# Side-chain choices in a minibinder against a DUF3562 protein

The target is a DUF3562 domain-containing protein from Pseudonocardiaceae.

Target sequence: MAGQNGIHLDQIEDRLITRYQNDVPAEDVRECMRAEADRFAAAPVRTFVPILVERAVRARLDHTA

Starting binder sequence: SLNPYEISQVIVDKAEAILFGKFAGKMSHREALPAFKRLVRSLKREVKKAGGDDSDDVKFLKHLLRKAKKAAKEAEGLVKKEAAA

Co-folded model of the target and the binder:
Amino acid sequence: MAGQNGIHLDQIEDRLITRYQNDVPAEDVRECMRAEADRFAAAPVRTFVPILVERAVRARLDHTA
Amino acid sequence: SLNPYEISQVIVDKAEAILFGKFAGKMSHREALPAFKRLVRSLKREVKKAGGDDSDDVKFLKHLLRKAKKAAKEAEGLVKKEAAA
């Protein structure tokens, strides 16, 4: 359900903002989250999406830091 | 041999391949369902091998097992919906 994934993505976003607070502005973390989440927007099987989004965001932010 | 963290990354790679294959037109719901079921079997083996280990990496493997079971159930529902149409 979209709402359940939205709740998980909010929790992930908060964690990532905290993790990168010394390296990346919060608004840049949020933008990265949105871009990666959009990659999976059409997936009908939603269960793994939050895990995939978090991994992709970490990979992208570690690359820019 | 791979440690629990490395195994979890292989599992996540496989899950991504299943999802992208499906949306690139490479894999139908009929193909995605058995792929997720295989992922569940692999995760069950790896969690059993970890035994009573309480590390964060093993906790993440257990989390992935729960997610793989849900994904298989979700894929099964989609297959049944297609068959009914």

All structures and outcomes here are computed predictions, untested by experiment.

## Trial 1: D13W and A68Y

With D13W and A68Y together, affinity for the target will probably fall sharply. In the starting binder, Asp13 on helix 1 forms a salt bridge with target Arg55, and Ala68 on helix 3 lies against target Phe48. The variant cannot be placed reliably on the target. Either the lost charge pair or crowding by tyrosine could be responsible.

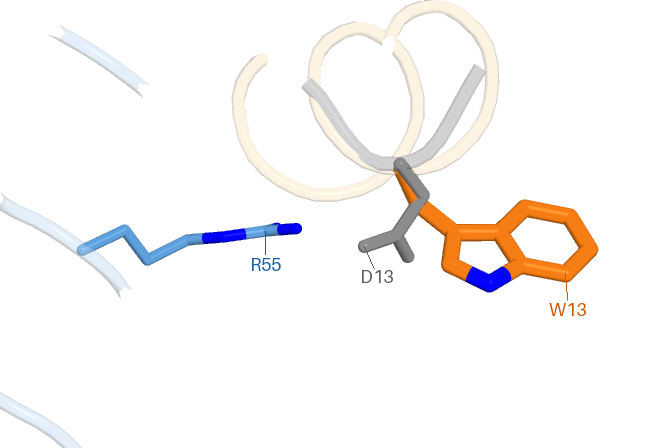
D13W overlaid on the earlier design's pose, with the old side chain gray, the new one orange and target Arg55 blue. Each close-up shows one of several predicted models, with close polar atoms joined by dashes; the description keeps to bonds found in a majority of the models.

## Trial 2: K67Y

For K67Y, predicted binding goes down. Binder Lys67, on helix 3, rests against target Thr47, Phe48 and Ile51. The tyrosine's contacts are uncertain, but a rigid ring may fit poorly where a flexible chain can adapt.

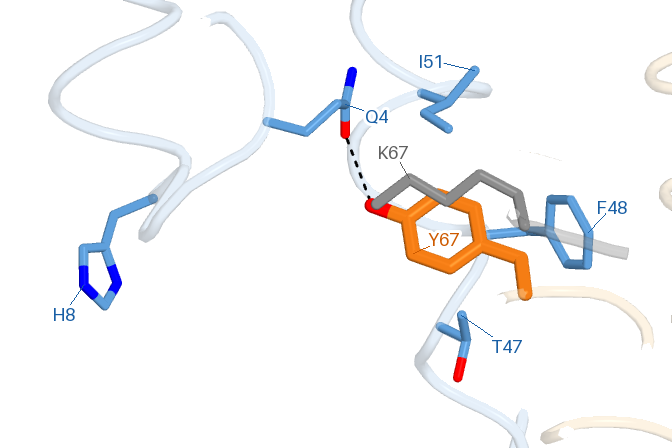
K67Y with target Gln4, His8, Thr47, Phe48 and Ile51.

## Trial 3: L19W

With L19W, the modelled association seems to deteriorate greatly. Binder Leu19, on helix 1, touches target Val45, while the variant yields no dependable complex. Both side chains are hydrophobic, so size or shape is the likelier problem.

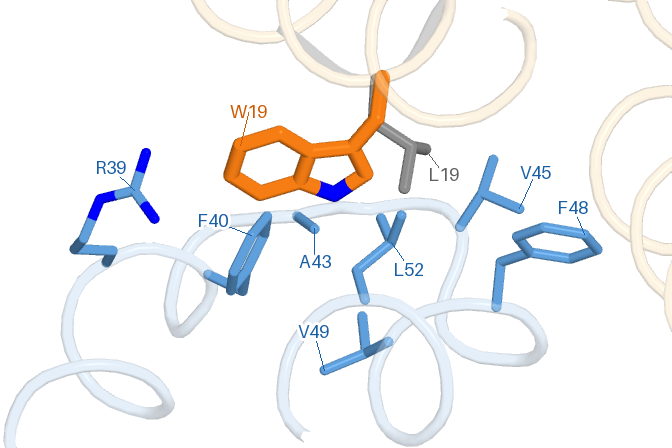
L19W among target residues including Phe40, Val45, Phe48 and Leu52.

## Trial 4: K22F and E74M

The variant with K22F and E74M is predicted to be a much weaker binder than the running best. Binder Lys22 only grazes target Pro44. Binder Glu74, on helix 3, touches target Val45 and hydrogen-bonds to Thr47 and the Arg46 backbone. The new contacts are unresolved. Methionine would replace those bonds poorly, although the phenylalanine may also contribute.

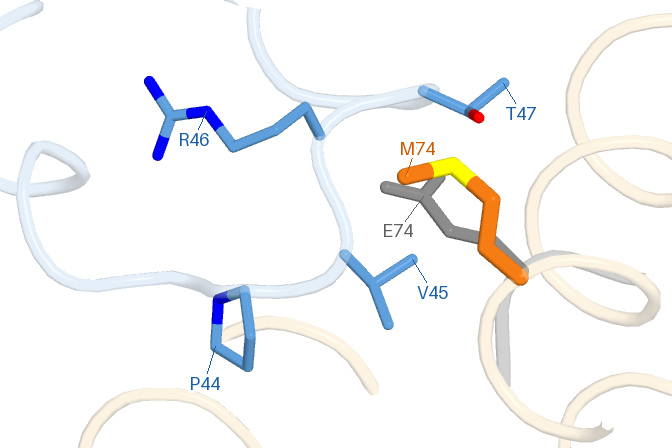
E74M overlaid on the earlier pose, beside target Pro44, Val45, Arg46 and Thr47.

## Trial 5: D13H and A15M

In this binder, D13H with A15M is expected to reduce binding severely. On helix 1, histidine removes the negative charge paired with target Arg55, and methionine adds bulk where Ala15 meets target Phe48. Either could hurt, and there is no trustworthy bound structure to help separate them.

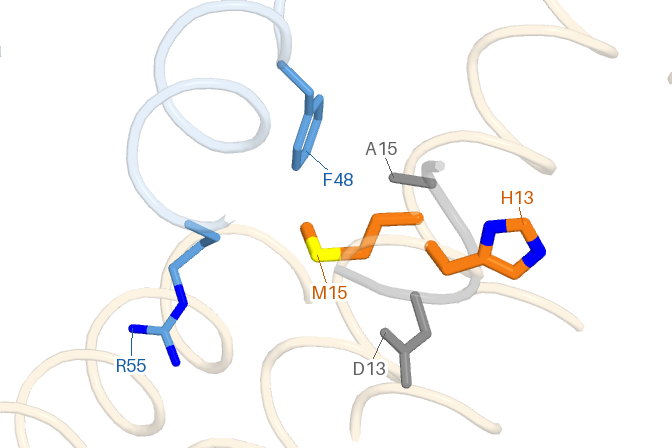
A15M and D13H with target Phe48 and Arg55.

## Trial 6: L39K and E74M

After L39K and E74M, the binder is predicted to bind far more loosely. Its Leu39, on helix 2, only brushes target Phe48, and the variant's placement is uncertain. A second large loss involving E74M casts suspicion on removing the glutamate from beside the target loop, though a lysine near Phe48 could carry its own cost.

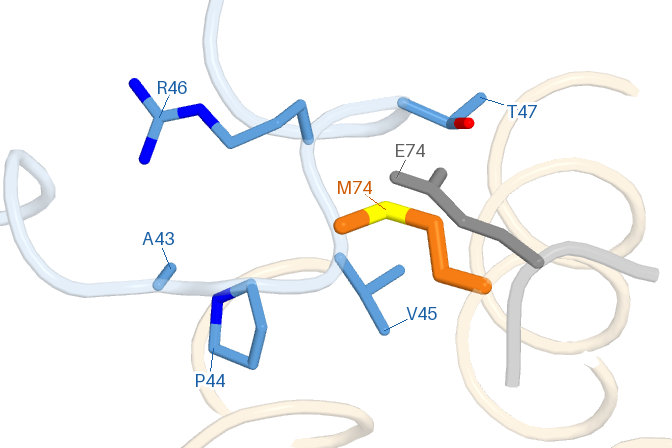
E74M overlaid on the earlier pose, alongside target Ala43 through Thr47.

## Trial 7: F23Y and A75E

With F23Y and A75E, affinity is expected to decrease. Binder Phe23 sits against target Ala42 and Ala43, and binder Ala75 lies at the edge of target Val45. Neither replacement can be located with confidence, but both bring polar groups toward a nonpolar stretch of loop, which may explain the loss.

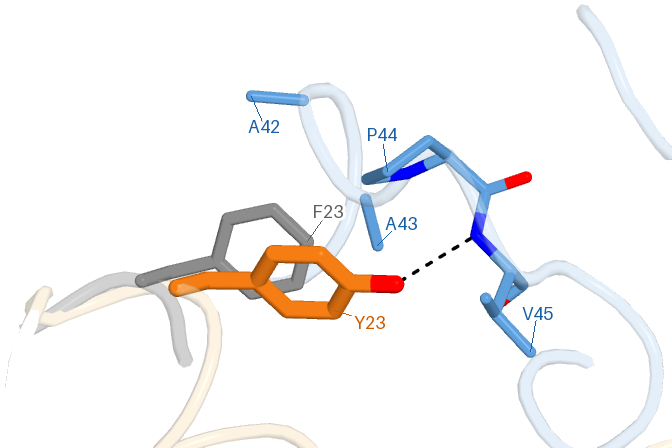
F23Y with target Ala42, Ala43, Pro44 and Val45.

## Trial 8: E74N

For E74N, predicted binding goes down steeply. This single mutation shows that binder position 74 matters in its own right. Asparagine can form hydrogen bonds, but it is neutral and shorter than glutamate. Without a reliable complex, lost charge and lost reach toward target Arg46 and Thr47 are both possible causes.

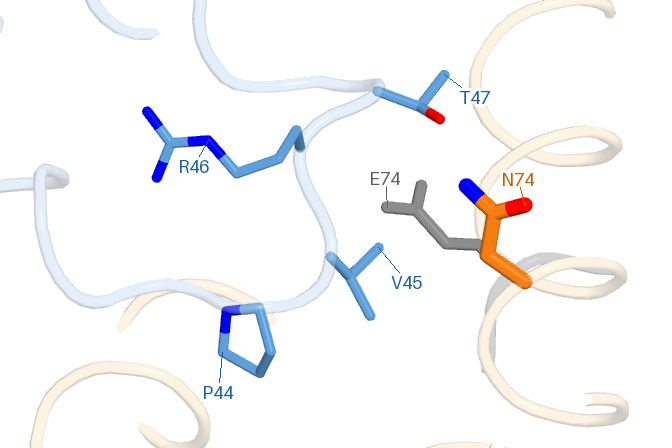
E74N overlaid on the earlier pose, beside target Pro44 through Thr47.

## Trial 9: F23L

With F23L, the modelled association seems to hold. Leucine keeps the contacts with target Ala42 and Ala43 and adds Phe40. Elsewhere, binder Glu16 loses its salt bridge to target Arg39, and binder Leu19 leaves target Val45. An aromatic ring appears unnecessary here, but the starting design remains the running best.

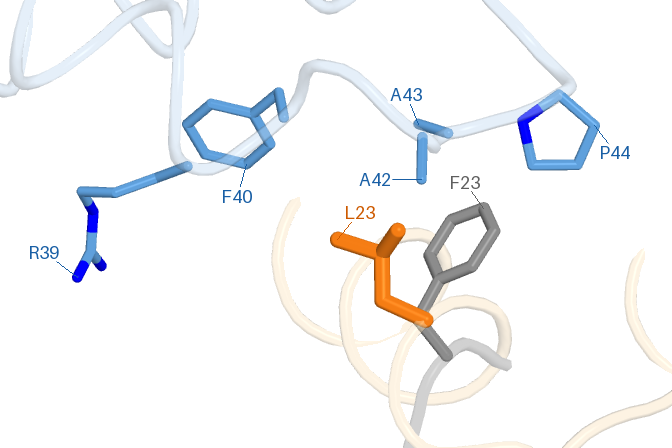
F23L with target Arg39, Phe40, Ala42, Ala43 and Pro44.

## Trial 10: V12L

The V12L variant, built from the running best, is predicted to be the stronger binder. On helix 1, Val12 touches target Ile51 and Arg55, and leucine extends this to Phe48 and Leu52. Binder Glu16 also gains contact with target Phe40, and binder Ala71 with target Thr47. The longer side chain probably covers the hydrophobic face of the target helix more fully. V12L is carried forward.

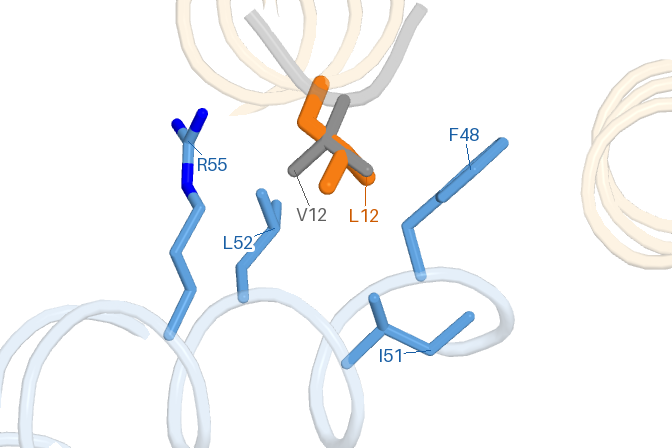
V12L with target Phe48, Ile51, Leu52 and Arg55.

## Trial 11: L12E

In this binder, L12E greatly reduces computed binding. Glutamate gains a salt bridge to target Arg55 but gives up Phe48 and Leu52, and binder Gln9 loses its hydrogen bonds to that arginine. A new charge pair apparently cannot repay these losses at a largely hydrophobic site.

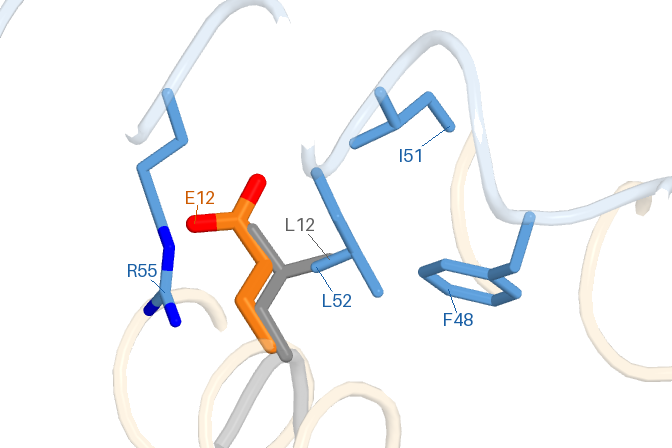
L12E with target Phe48, Ile51, Leu52 and Arg55.

## Trial 12: K22L and K67T

After K22L and K67T, the binder is expected to bind tighter. Its Lys22 has no lasting contact in the running best, whereas leucine reaches target Pro44 and Val45. Threonine keeps the contacts of Lys67 with target Thr47, Phe48 and Ile51. Binder Phe60 and His63 now meet target Ile51, although some loop contacts elsewhere disappear.

The gain could come from covering the nonpolar loop, from a shorter side chain letting helix 3 settle closer, or from both. The two mutations are carried forward together.

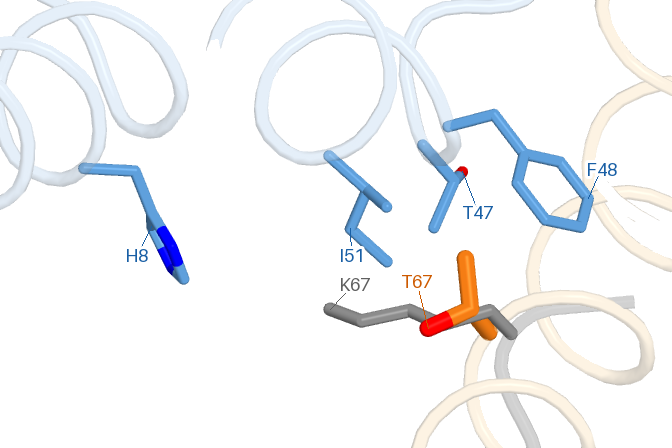
K67T with target His8, Thr47, Phe48 and Ile51.

## Trial 13: T67W

In the event of T67W, predicted affinity drops sharply. Tryptophan retains the threonine's partners and adds target Asn5, Ile7 and Pro50. However, binder His63 leaves target Ile51, binder Glu16 loses its bridge to target Arg39, and binder Leu19 changes partners. As with tyrosine here, a large ring may disturb the surrounding fit, even while touching more of the target.

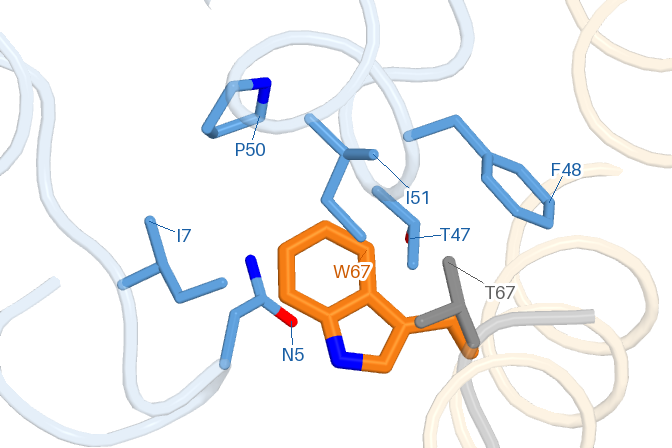
T67W with target Asn5, Ile7, Thr47, Phe48, Pro50 and Ile51.

## Trial 14: F23I

For F23I, predicted binding goes up. In the running best, Phe23 touches target Ala42, and isoleucine touches both Ala42 and Ala43. Nearby, binder Leu19 trades target Ala43 for Phe40, Val45 and Leu52. The compact, branched side chain may seat helix 1 better, outweighing the loss of the bridge from binder Glu16 to target Arg39. F23I is carried forward.

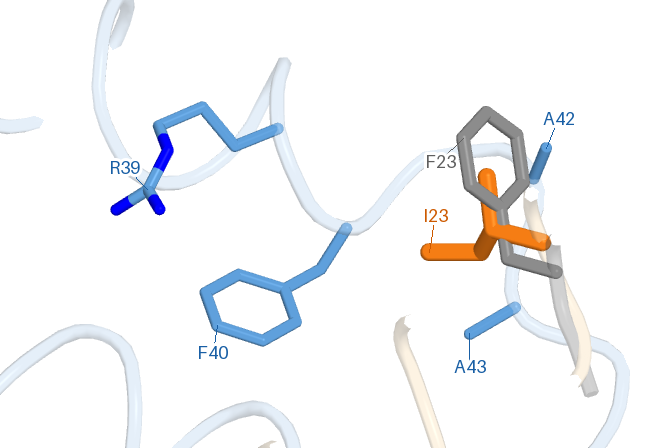
F23I with target Arg39, Phe40, Ala42 and Ala43.

## Trial 15: E74D

With E74D, the computed association seems about unchanged. Binder Glu74 hydrogen-bonds to the backbone of target Arg46 and Thr47 and to the Thr47 side chain. Aspartate only skims target Val45 and Thr47, while binder Thr67 gains a backbone hydrogen bond to that threonine.

Set beside the loss with asparagine in an earlier background, this suggests that negative charge matters more than the exact bonds. The running best keeps Glu74.

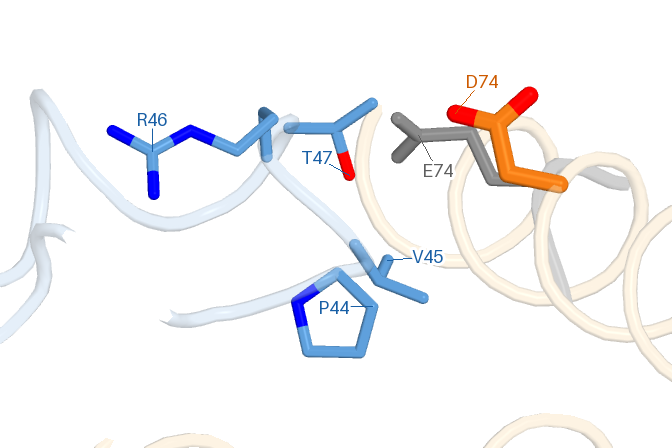
E74D with target Pro44, Val45, Arg46 and Thr47.

## Trial 16: A75K

The A75K variant is predicted to be a weaker binder than the running best. On helix 3, lysine makes fuller contact with target Val45 than alanine does. Yet binder Leu19 loses that valine, and binder Glu74 loses its bond to the target Thr47 backbone. The long, positive side chain may unsettle its acidic neighbour.

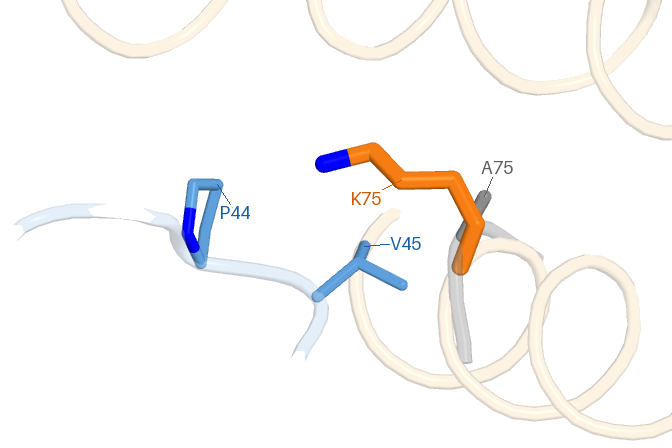
A75K with target Pro44 and Val45.

## Trial 17: T67G and E74Y

In this binder, T67G with E74Y reduces predicted binding. Glycine makes a backbone hydrogen bond to target Thr47 but gives up the threonine's packing against Thr47, Phe48 and Ile51. Tyrosine still touches target Val45 but lacks the glutamate's charge and its bonds to the loop. Either mutation could account for the decline.

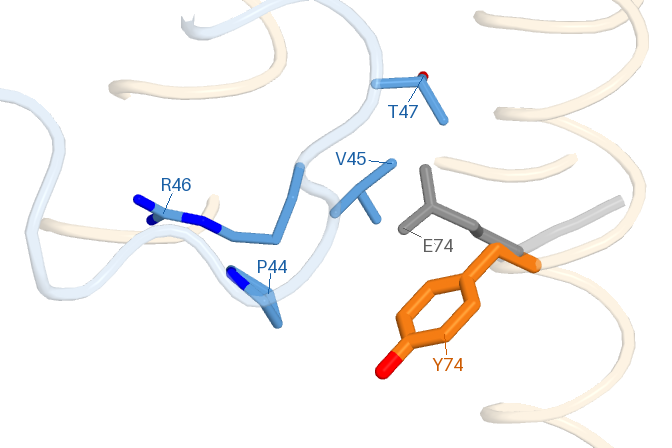
E74Y with target Pro44, Val45, Arg46 and Thr47.

## Trial 18: T67Q and V79I

After T67Q and V79I, the binder is expected to bind much as before. Glutamine keeps target Thr47, Phe48 and Ile51, and neither side chain at binder position 79 engages the target consistently. Binder Ala71 replaces Lys70 against target Thr47, and binder His63 leaves target Ile51. Neither mutation is kept.

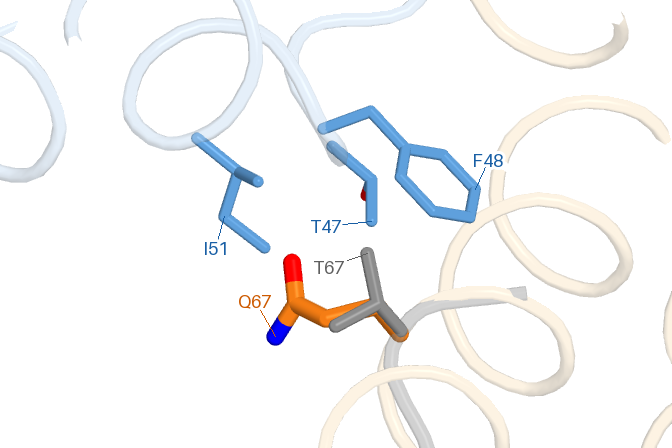
T67Q with target Thr47, Phe48 and Ile51.

## Trial 19: T67Q

With T67Q alone, predicted affinity stays about level. Glutamine again preserves the threonine's partners, with similar shifts along helix 3. Position 67 thus seems to accept a longer side chain that is neutral and flexible, and V79I appears to have made little difference. The running best keeps Thr67.

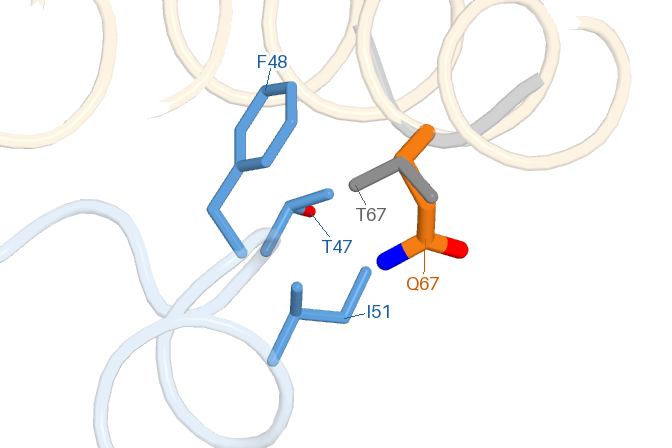
T67Q beside target Thr47, Phe48 and Ile51.

## What this target wants from a binder

The overall best is the design from trial 14, carrying V12L, K22L, F23I and K67T. It is predicted to bind far better than the start, and its interface is modelled with confidence.

Final binder sequence: SLNPYEISQVILDKAEAILFGLIAGKMSHREALPAFKRLVRSLKREVKKAGGDDSDDVKFLKHLLRTAKKAAKEAEGLVKKEAAA

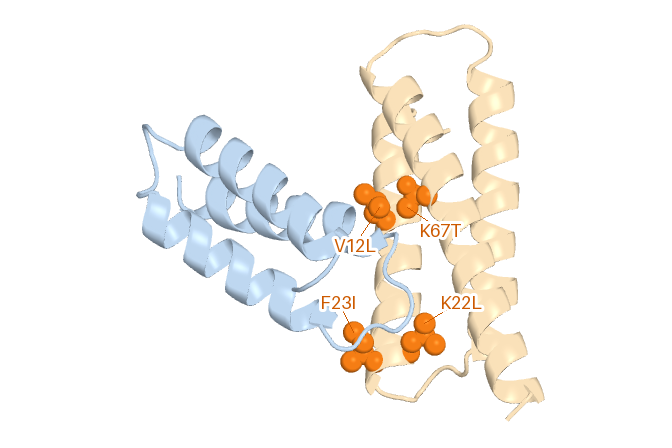
The final complex, with the target pale blue, the binder pale orange and the side chains that differ from the start as orange spheres.

The predictions favor medium-sized aliphatic side chains along binder helix 1. Leu12 covers target Phe48, Ile51 and Leu52, Leu19 meets target Phe40, Val45 and Leu52, and Ile23 lies against target Ala42 and Ala43. Leu22, beside target Pro44, may help, though it is tested only alongside K67T. On helix 3, they favor threonine or glutamine at 67 and an acidic residue at 74, facing the target loop from Val45 to Thr47.

The best model also retains binder Gln9, Asp13 and Glu16 around target Arg55, and the small Ala15 and Ala68 against target Phe48. None of these is mutated alone, so their individual importance is less certain.

The predictions disfavor tryptophan at binder position 19, large aromatics at 67, glutamate at 12, lysine at 75 and loss of the negative charge at 74. Several of these add contacts while predicted binding falls, so a side chain is best judged together with its effect on its neighbours.